# Interface changes in an antibody Fv against a bacterial DUF4406 domain-containing protein

The target was a DUF4406 domain-containing protein from Bacteria, and the binder was an antibody Fv made of a heavy chain (H:) and a light chain (L:). Residues are numbered sequentially along each chain, and target residues carry no prefix. All structures and binding outcomes described here were computed, not measured, and may be wrong.

Target sequence: MYIMIAGPYTSGSKNREKWKQNHKKMNKVAYEVHLKGHIPVIGVNVALPIIETVGFDKFEELMMPISLAMAHKCDAVLRIGGASIGADQEVEIFKGKGLPVYYNIDQISLEKV

Starting Fv, the first incumbent: VH: QVQLVQSGAEVKKPGSSVKVSCKASGGIFKDDTFSWVRQAPGQGLEWMGWIFVLLRRTNYAQKFQGRVIITADESSNTAYMELNSLKSEDTAVYYCAKDPDVDDDDVDDDDQDYLDIWGQGTMVTVSS VL: DIVLTQTPLSLPVSLGDQASISCRSSQSFLYGGREILIHWYLQKPGQSPKLLIYKTSNRASGVPDRFSGSGSGTDFTLKISRVEAEDLGVYFCSQGFGWTPTTFGAGTKLELK

In silico complex, binder last:
Amino acid sequence: MYIMIAGPYTSGSKNREKWKQNHKKMNKVAYEVHLKGHIPVIGVNVALPIIETVGFDKFEELMMPISLAMAHKCDAVLRIGGASIGADQEVEIFKGKGLPVYYNIDQISLEKV
Amino acid sequence: QVQLVQSGAEVKKPGSSVKVSCKASGGIFKDDTFSWVRQAPGQGLEWMGWIFVLLRRTNYAQKFQGRVIITADESSNTAYMELNSLKSEDTAVYYCAKDPDVDDDDVDDDDQDYLDIWGQGTMVTVSS
Amino acid sequence: DIVLTQTPLSLPVSLGDQASISCRSSQSFLYGGREILIHWYLQKPGQSPKLLIYKTSNRASGVPDRFSGSGSGTDFTLKISRVEAEDLGVYFCSQGFGWTPTTFGAGTKLELK
Repeated sequence: MYIMIAGPYTSGSKNREKWKQNHKKMNKVAYEVHLKGHIPVIGVNVALPIIETVGFDKFEELMMPISLAMAHKCDAVLRIGGASIGADQEVEIFKGKGLPVYYNIDQISLEKV
Repeated sequence: QVQLVQSGAEVKKPGSSVKVSCKASGGIFKDDTFSWVRQAPGQGLEWMGWIFVLLRRTNYAQKFQGRVIITADESSNTAYMELNSLKSEDTAVYYCAKDPDVDDDDVDDDDQDYLDIWGQGTMVTVSS
Repeated sequence: DIVLTQTPLSLPVSLGDQASISCRSSQSFLYGGREILIHWYLQKPGQSPKLLIYKTSNRASGVPDRFSGSGSGTDFTLKISRVEAEDLGVYFCSQGFGWTPTTFGAGTKLELK
């Protein structure tokens, strides 16, 4: 499956070190999803390199719109971490489609080779 | 040291708009947050909104939603506050102020918005 | 929004008196469980406000040690151990965190009897 990892990134913080910590947590979880034989998808990993190239004044234009578009192409979502409006918006897409919503990595079955 | 220098006093008619500038010098502008705070004669401080320059993200006090526009220009290191549909009650001194830089190793909490540097204020008089 | 209530609104003193100003917040913590911290400003007549105390108890640069801040939860206090003429003016408490709105108390005028 293509499994979106939905979690906090900015956390309503102006501290960019918190952004990096949140991003690292998402990527660690993505590796666990990979070990289970699924394809992890993180909207931040698609949007952020573009933002870093064209400027952070484009953050609002790129981050959520790209992440939500990616969510529409995924088979399931794994919700991680604390409060996040953006992560909850991503989860709502999957709920609206009747697709699987996971809250723990252990809920995700190993993909048969 | 960072200094904030604001544009000069203005006299406006009701229904018009005002745009106050706040030029920052001596610091790095793009990682800064600027707040706009006003004070009517004999009154307290009233927060209008802030801009986080890096993202161009703004937050406006509910009272000013739809009337205030806060912007920033990195090329001139200048923040702006525009207030539309002016009324006599908008007669006040308008301050810009800046949060401290967030470059510390304090991972637990250095997201506190306190205003360590203030501009000199801009008097805006709205008279019919 | 977080409401800050200052008391008293007017504080008449004689020079050399101890002064105490209260700031009460409408809630004790932010989303995510972080405690509220209070900042204090002094505005002298005809001047811009000046930061006195940040994060509840830290004196800003150049602020005399006769100023002290304390408190936790919903109750915060600014104390002046011996009032001098240069301390006269209006004191404001404030709070602000991350991407949330900033709020100010109504102010406390410190004035001669």

## The starting interface

The modelled starting design sat over the target's loop at Thr10 to Asn15 and the helix that follows, reaching a second helix around Phe56 to Glu60. Lys14 was the hub: H:Asp99 and H:Asp113 formed salt bridges with it, while H:Thr33, H:Trp50, H:Phe52 and L:Trp99 lay against it. H:Asp31 paired with Arg16. In CDR-H2, H:Leu54 and H:Leu55 covered Trp19 and Phe56, and H:Arg57 paired with Glu60.

## Acids of CDR-H3 at Lys14

The first mutant carried H:D99N/H:D113S. Both aspartates, in CDR-H3, had formed salt bridges with Lys14. In simulations of the complex, this mutant was predicted to bind about as favorably as the incumbent, which was kept. Neither H:Asn99 nor H:Ser113 held more than marginal contact with Lys14. Other acids remained nearby, which may have softened the loss of two charge pairs.

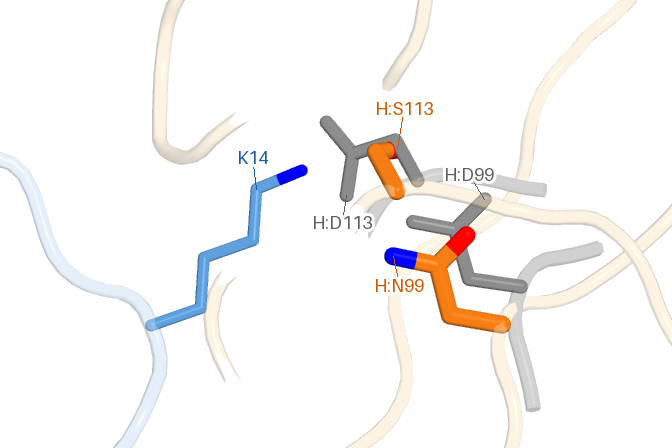
Close-up of H:D99N/H:D113S at target residue Lys14, with the old side chains in gray, the new ones in orange and the target in blue. These views use one predicted model apiece and draw its polar contacts as dashes; the text goes by what most predictions agree on, which may be fewer bonds.

## CDR-H2 and the middle of CDR-H3

The next mutant combined H:R57K, in CDR-H2, with H:D104Y, in CDR-H3. H:Arg57 had paired with Glu60, whereas H:Asp104 had no steady target contact. Status of H:R57K/H:D104Y: computed affinity improved over the incumbent, and both edits were carried forward. H:Lys57 kept the salt bridge to Glu60, and H:Tyr104 now lay against Asn15. Nearby, H:Val102 reached Lys14 and H:Val107 reached Gln21, though H:Trp50 lost its contact with Lys14. The larger aromatic side chain at 104 probably offered more contact surface than aspartate, but the two edits were not separated.

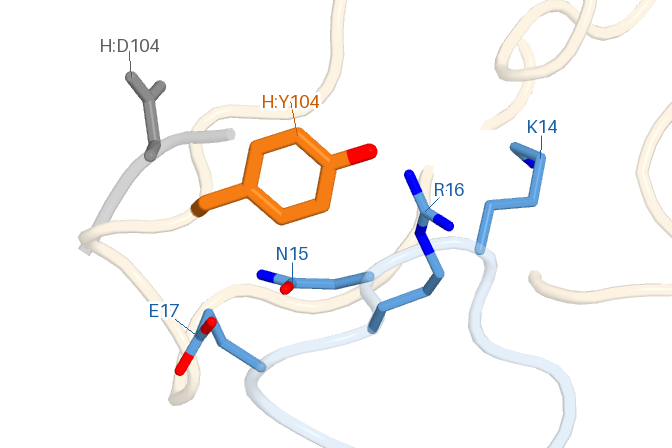
Close-up of H:D104Y near target residues Lys14, Asn15, Arg16 and Glu17, with the old binder laid onto the new pose.

H:L55R/H:Y104K followed. H:Leu55 in CDR-H2 had covered Trp19, Phe56 and Phe59, and H:Tyr104 had rested on Asn15. Next to the incumbent, this mutant was predicted to bind the target worse, and it was dropped. H:Arg55 gained a salt bridge with Glu60 but lost Phe56, and H:Lys104 made only slight contact with Glu17. A plausible reason is that a charged side chain suited the aromatic surface under position 55 less well than leucine; the share owed to each edit is unknown.

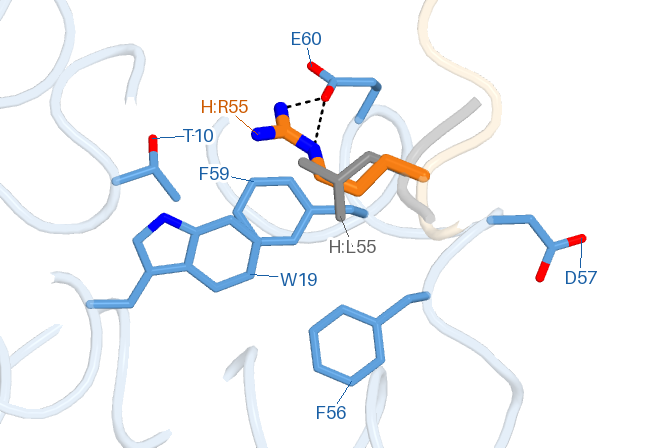
Close-up of H:L55R near target residues Trp19, Phe56, Phe59 and Glu60.

## CDR-L3 and CDR-H1 around the Lys14 loop

The mutant L:G96R/L:W99Y changed two residues of CDR-L3. L:Gly96 had no steady contact, while L:Trp99 lay on Thr10, Gly12 and Ser13 and its side chain hydrogen-bonded to the backbone of Gly12. The outcome of L:G96R/L:W99Y for engagement of the target was a predicted improvement, and the pair was adopted. L:Tyr99 covered the same three residues and hydrogen-bonded to the backbone of Ser13 instead. L:Arg96 came close to Lys14, a like-charge contact unlikely to help in itself. Tyrosine, both aromatic and polar, appeared well suited to this small, polar loop, although the pair was tested only together.

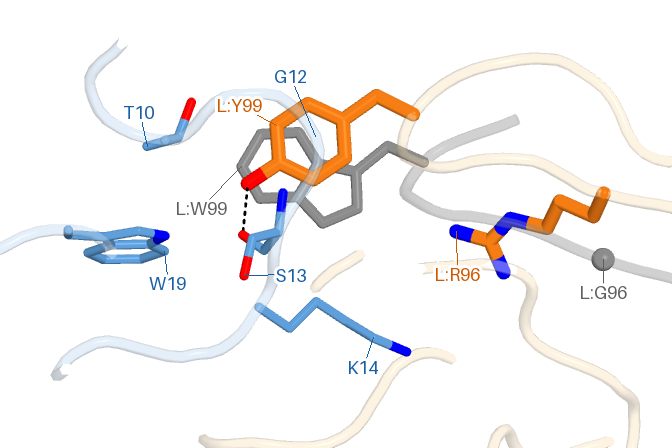
Close-up of L:W99Y/L:G96R near target residues Thr10, Gly12, Ser13 and Lys14.

H:T33I was a single edit in CDR-H1, where H:Thr33 had hydrogen-bonded to Lys14. In simulations of the complex, the H:T33I mutant was predicted to bind more favorably than the incumbent, and it took over that role. H:Ile33 lay against Lys14 without the hydrogen bond. H:Asp32 gained a salt bridge with Lys14, while H:Tyr104 lost its contact with Asn15's side and L:Tyr31 its contact with Ser84. Greater nonpolar contact with the long aliphatic part of the lysine is a likely contributor.

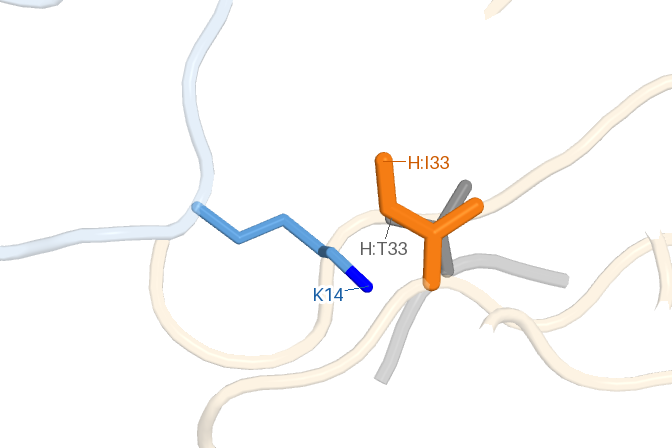
Close-up of H:T33I at target residue Lys14.

The mutant H:D32E/H:P100A paired CDR-H1 with CDR-H3. H:Asp32 had formed a salt bridge with Lys14, and the backbone of H:Pro100 had hydrogen-bonded to the same residue. Status of H:D32E/H:P100A: affinity was predicted to diminish versus the incumbent, which stayed in place. Both new residues kept their predecessors' contacts. Elsewhere, H:Asp99 lost its salt bridge with Lys14, and the backbones of H:Asp103 and H:Tyr104 let go of Asn15. The loss may therefore reflect a shifted CDR-H3 more than the edited contacts themselves.

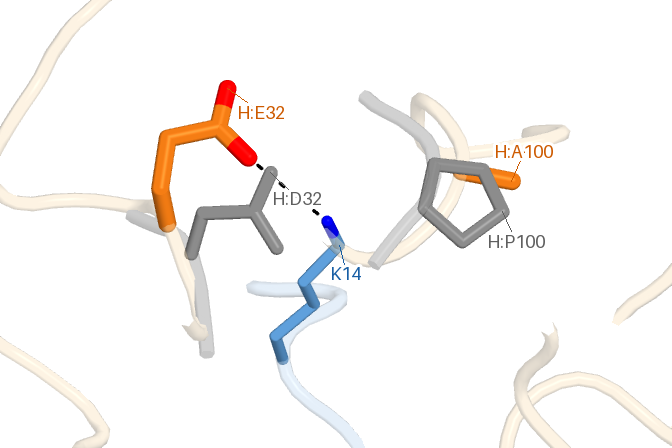
Close-up of H:D32E/H:P100A at target residue Lys14.

## CDR-H1, CDR-H2 and CDR-L1 across the helices

H:D32S/H:L55I came next. H:Asp32 had paired with Lys14, and H:Leu55 had covered Trp19, Phe56 and Phe59. Next to the incumbent, this mutant was predicted to bind the target better, and both edits were retained. H:Ser32 made only marginal contact with Lys14, and H:Ile55 kept Phe59 alone among its steady contacts. These changes do not explain the gain, nor can it be assigned to either edit.

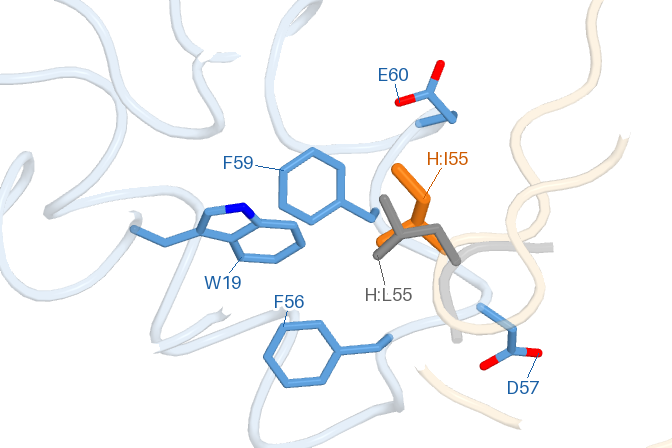
Close-up of H:L55I near target residues Trp19, Phe56 and Phe59.

In H:I33F/L:Y31F, one edit lay in CDR-H1 and the other in CDR-L1. H:Ile33 had rested on Lys14, while L:Tyr31 had covered Ala83, Ser84 and Ile85 and hydrogen-bonded to Asp88. The outcome of H:I33F/L:Y31F for engagement of the target was predicted to be essentially no change, so the incumbent stood. H:Phe33 still covered Lys14, and L:Phe31 kept its three neighbors but, lacking a hydroxyl, not the hydrogen bond. Preserved nonpolar contact at both positions may account for the even result.

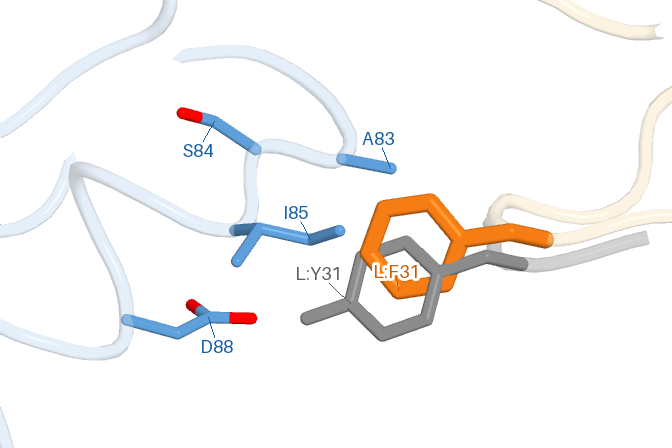
Close-up of L:Y31F near target residues Ala83, Ser84, Ile85 and Asp88.

H:D31E/H:L54G changed CDR-H1 and CDR-H2. H:Asp31 had formed a salt bridge with Arg16, and H:Leu54 had covered Arg16, Trp19 and Phe56. In simulations of the complex, this mutant was predicted to bind far less favorably than the incumbent, and it was discarded. H:Glu31 lost the Arg16 pairing, and H:Gly54 retained only slight contacts. Losing a charge pair and a nonpolar side chain together fits the large drop, though their shares cannot be told apart.

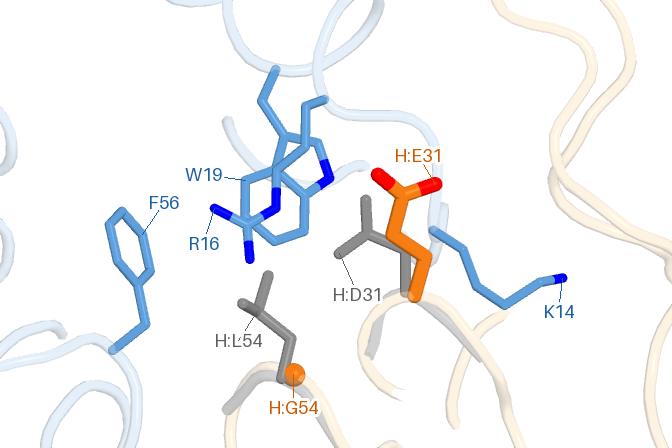
Close-up of H:L54G/H:D31E near target residues Lys14, Arg16, Trp19 and Phe56.

## CDR-H3 and its neighboring loops

The mutant H:V107S/L:Y99Q affected CDR-H3 and CDR-L3. H:Val107 had lain on Glu17, Lys18 and Gln21; L:Tyr99 had covered Thr10, Gly12 and Ser13 and hydrogen-bonded to the backbone of Ser13. Status of H:V107S/L:Y99Q: computed affinity was greatly diminished versus the incumbent, which was kept. H:Ser107 made only marginal contacts, and L:Gln99 touched just Gly12. Both replacements lacked the nonpolar or aromatic surface of the originals, a reasonable explanation for the pair's result.

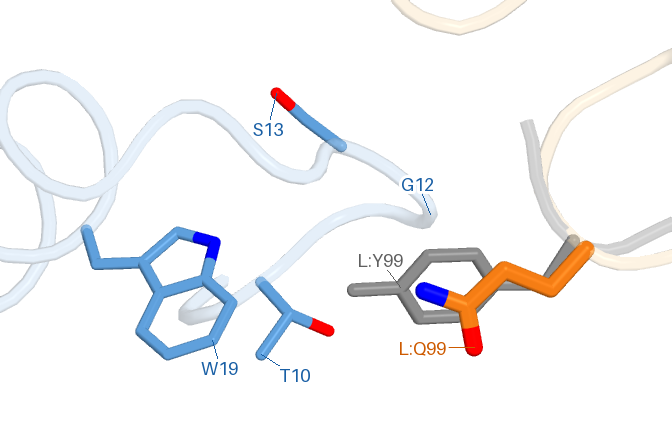
Close-up of L:Y99Q near target residues Thr10, Gly12 and Ser13.

H:I55V/H:D113S joined a CDR-H2 edit to one in CDR-H3. H:Ile55 had rested on Phe59, and H:Asp113 had formed a salt bridge with Lys14. Next to the incumbent, this mutant was predicted to bind the target worse, and it was not carried forward. H:Val55 still met Phe59, but H:Ser113 barely reached Lys14. The lost charge pair may have contributed, as may valine's smaller size.

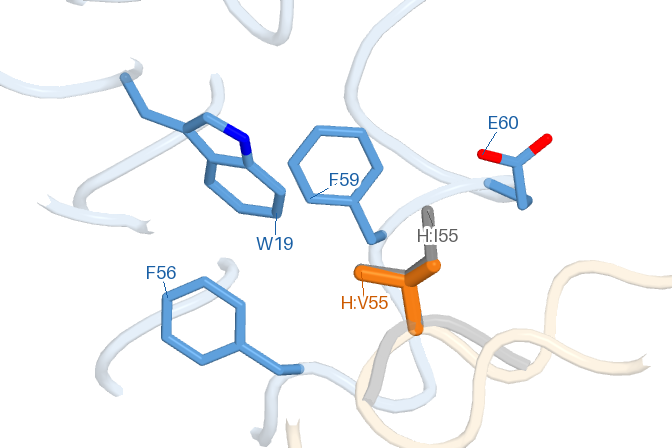
Close-up of H:I55V near target residues Trp19, Phe56, Phe59 and Glu60.

H:S32Y/L:G98E placed larger side chains in CDR-H1 and CDR-L3. H:Ser32 had made marginal contact with Lys14, and L:Gly98 with Gly12. The outcome of H:S32Y/L:G98E for engagement of the target was a predicted loss, leaving the incumbent unchanged. H:Tyr32 gained nothing steady, whereas L:Glu98 now lay on Ser11 and Gly12. H:Lys30 also came near Arg16, a like-charge approach. The contacts give no clear explanation for the loss.

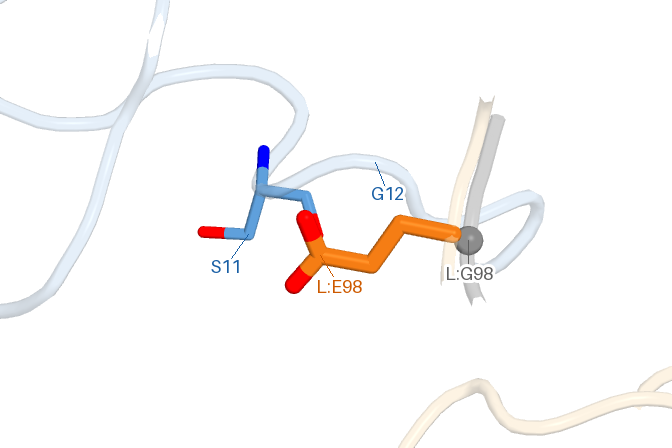
Close-up of L:G98E near target residues Ser11 and Gly12.

H:D99N/H:Y104Q changed two CDR-H3 residues. H:Asp99 had paired with Lys14; H:Tyr104 had lain against Glu17, with its backbone hydrogen-bonded to Asn15. In simulations of the complex, this mutant was predicted to bind far less favorably than the incumbent, and it was rejected. H:Asn99 still touched Lys14 but without the salt bridge, while the side chain of H:Gln104 hydrogen-bonded to the backbone of Arg16. H:Asp111 also lost Ser13. The missing charge pair and aromatic ring may both have mattered.

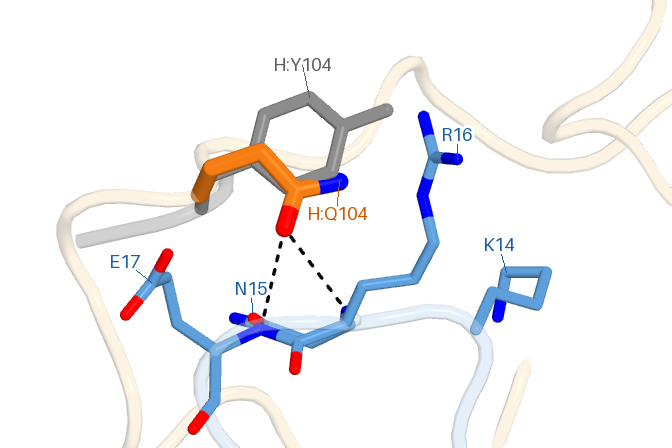
Close-up of H:Y104Q near target residues Lys14, Asn15, Arg16 and Glu17.

H:V102T/H:D113N also lay in CDR-H3. H:Val102 had rested on Lys14 and Asn15, and H:Asp113 had paired with Lys14. Status of H:V102T/H:D113N: affinity was predicted to diminish versus the incumbent, which remained in place. H:Thr102 hydrogen-bonded to Lys14 and still met Asn15, but H:Asn113 barely touched the lysine, and the salt bridge from H:Asp99 disappeared too. Weaker charge pairing at Lys14 is the likeliest reading.

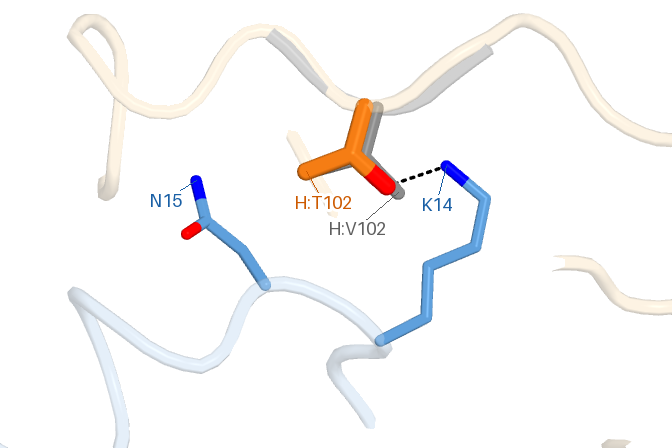
Close-up of H:V102T near target residues Lys14 and Asn15.

## The final design

The best design was the H:D32S/H:L55I mutant, which also carried H:T33I, H:R57K, H:D104Y, L:G96R and L:W99Y. It was predicted to bind far better than the starting Fv.

Final Fv: VH: QVQLVQSGAEVKKPGSSVKVSCKASGGIFKDSIFSWVRQAPGQGLEWMGWIFVLIRKTNYAQKFQGRVIITADESSNTAYMELNSLKSEDTAVYYCAKDPDVDYDDVDDDDQDYLDIWGQGTMVTVSS VL: DIVLTQTPLSLPVSLGDQASISCRSSQSFLYGGREILIHWYLQKPGQSPKLLIYKTSNRASGVPDRFSGSGSGTDFTLKISRVEAEDLGVYFCSQRFGYTPTTFGAGTKLELK

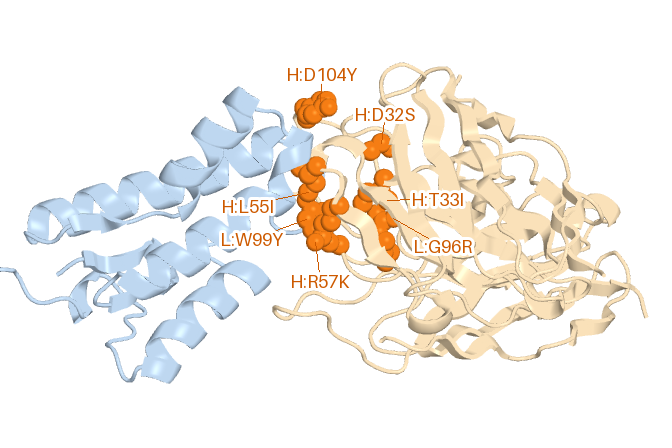
The whole final complex, with the target in pale blue, the binder in pale orange and the side chains that differ from the start as orange spheres.

## What this target wants from a binder

The predictions favored acids facing Lys14, but with differing confidence by position. Neutral replacements at H:99 and H:113 were tolerated together in the starting design, yet each appeared in weaker mutants later, always beside another edit. At H:32, serine arrived with a gain, while glutamate and tyrosine came with losses, so more charge or bulk there was not favored.

A nonpolar side chain at H:33 had the clearest support: isoleucine improved on threonine by itself, and phenylalanine appeared equivalent. At H:55, isoleucine was the best residue sampled; arginine and valine both accompanied losses. Leucine at H:54 and valine at H:107 are best kept, since glycine and serine there coincided with large losses. An acid at H:31 to face Arg16 is sensible, with aspartate the safer choice than glutamate.

Tyrosine was favored at H:104, over lysine and glutamine, and at L:99, over tryptophan and glutamine. Lysine at H:57 preserved the pairing with Glu60. The features to avoid are polar or missing side chains where nonpolar ones cover the helices, and the loss of several Lys14 contacts at once. Most of these lessons rest on paired edits, so single changes would be needed to confirm them.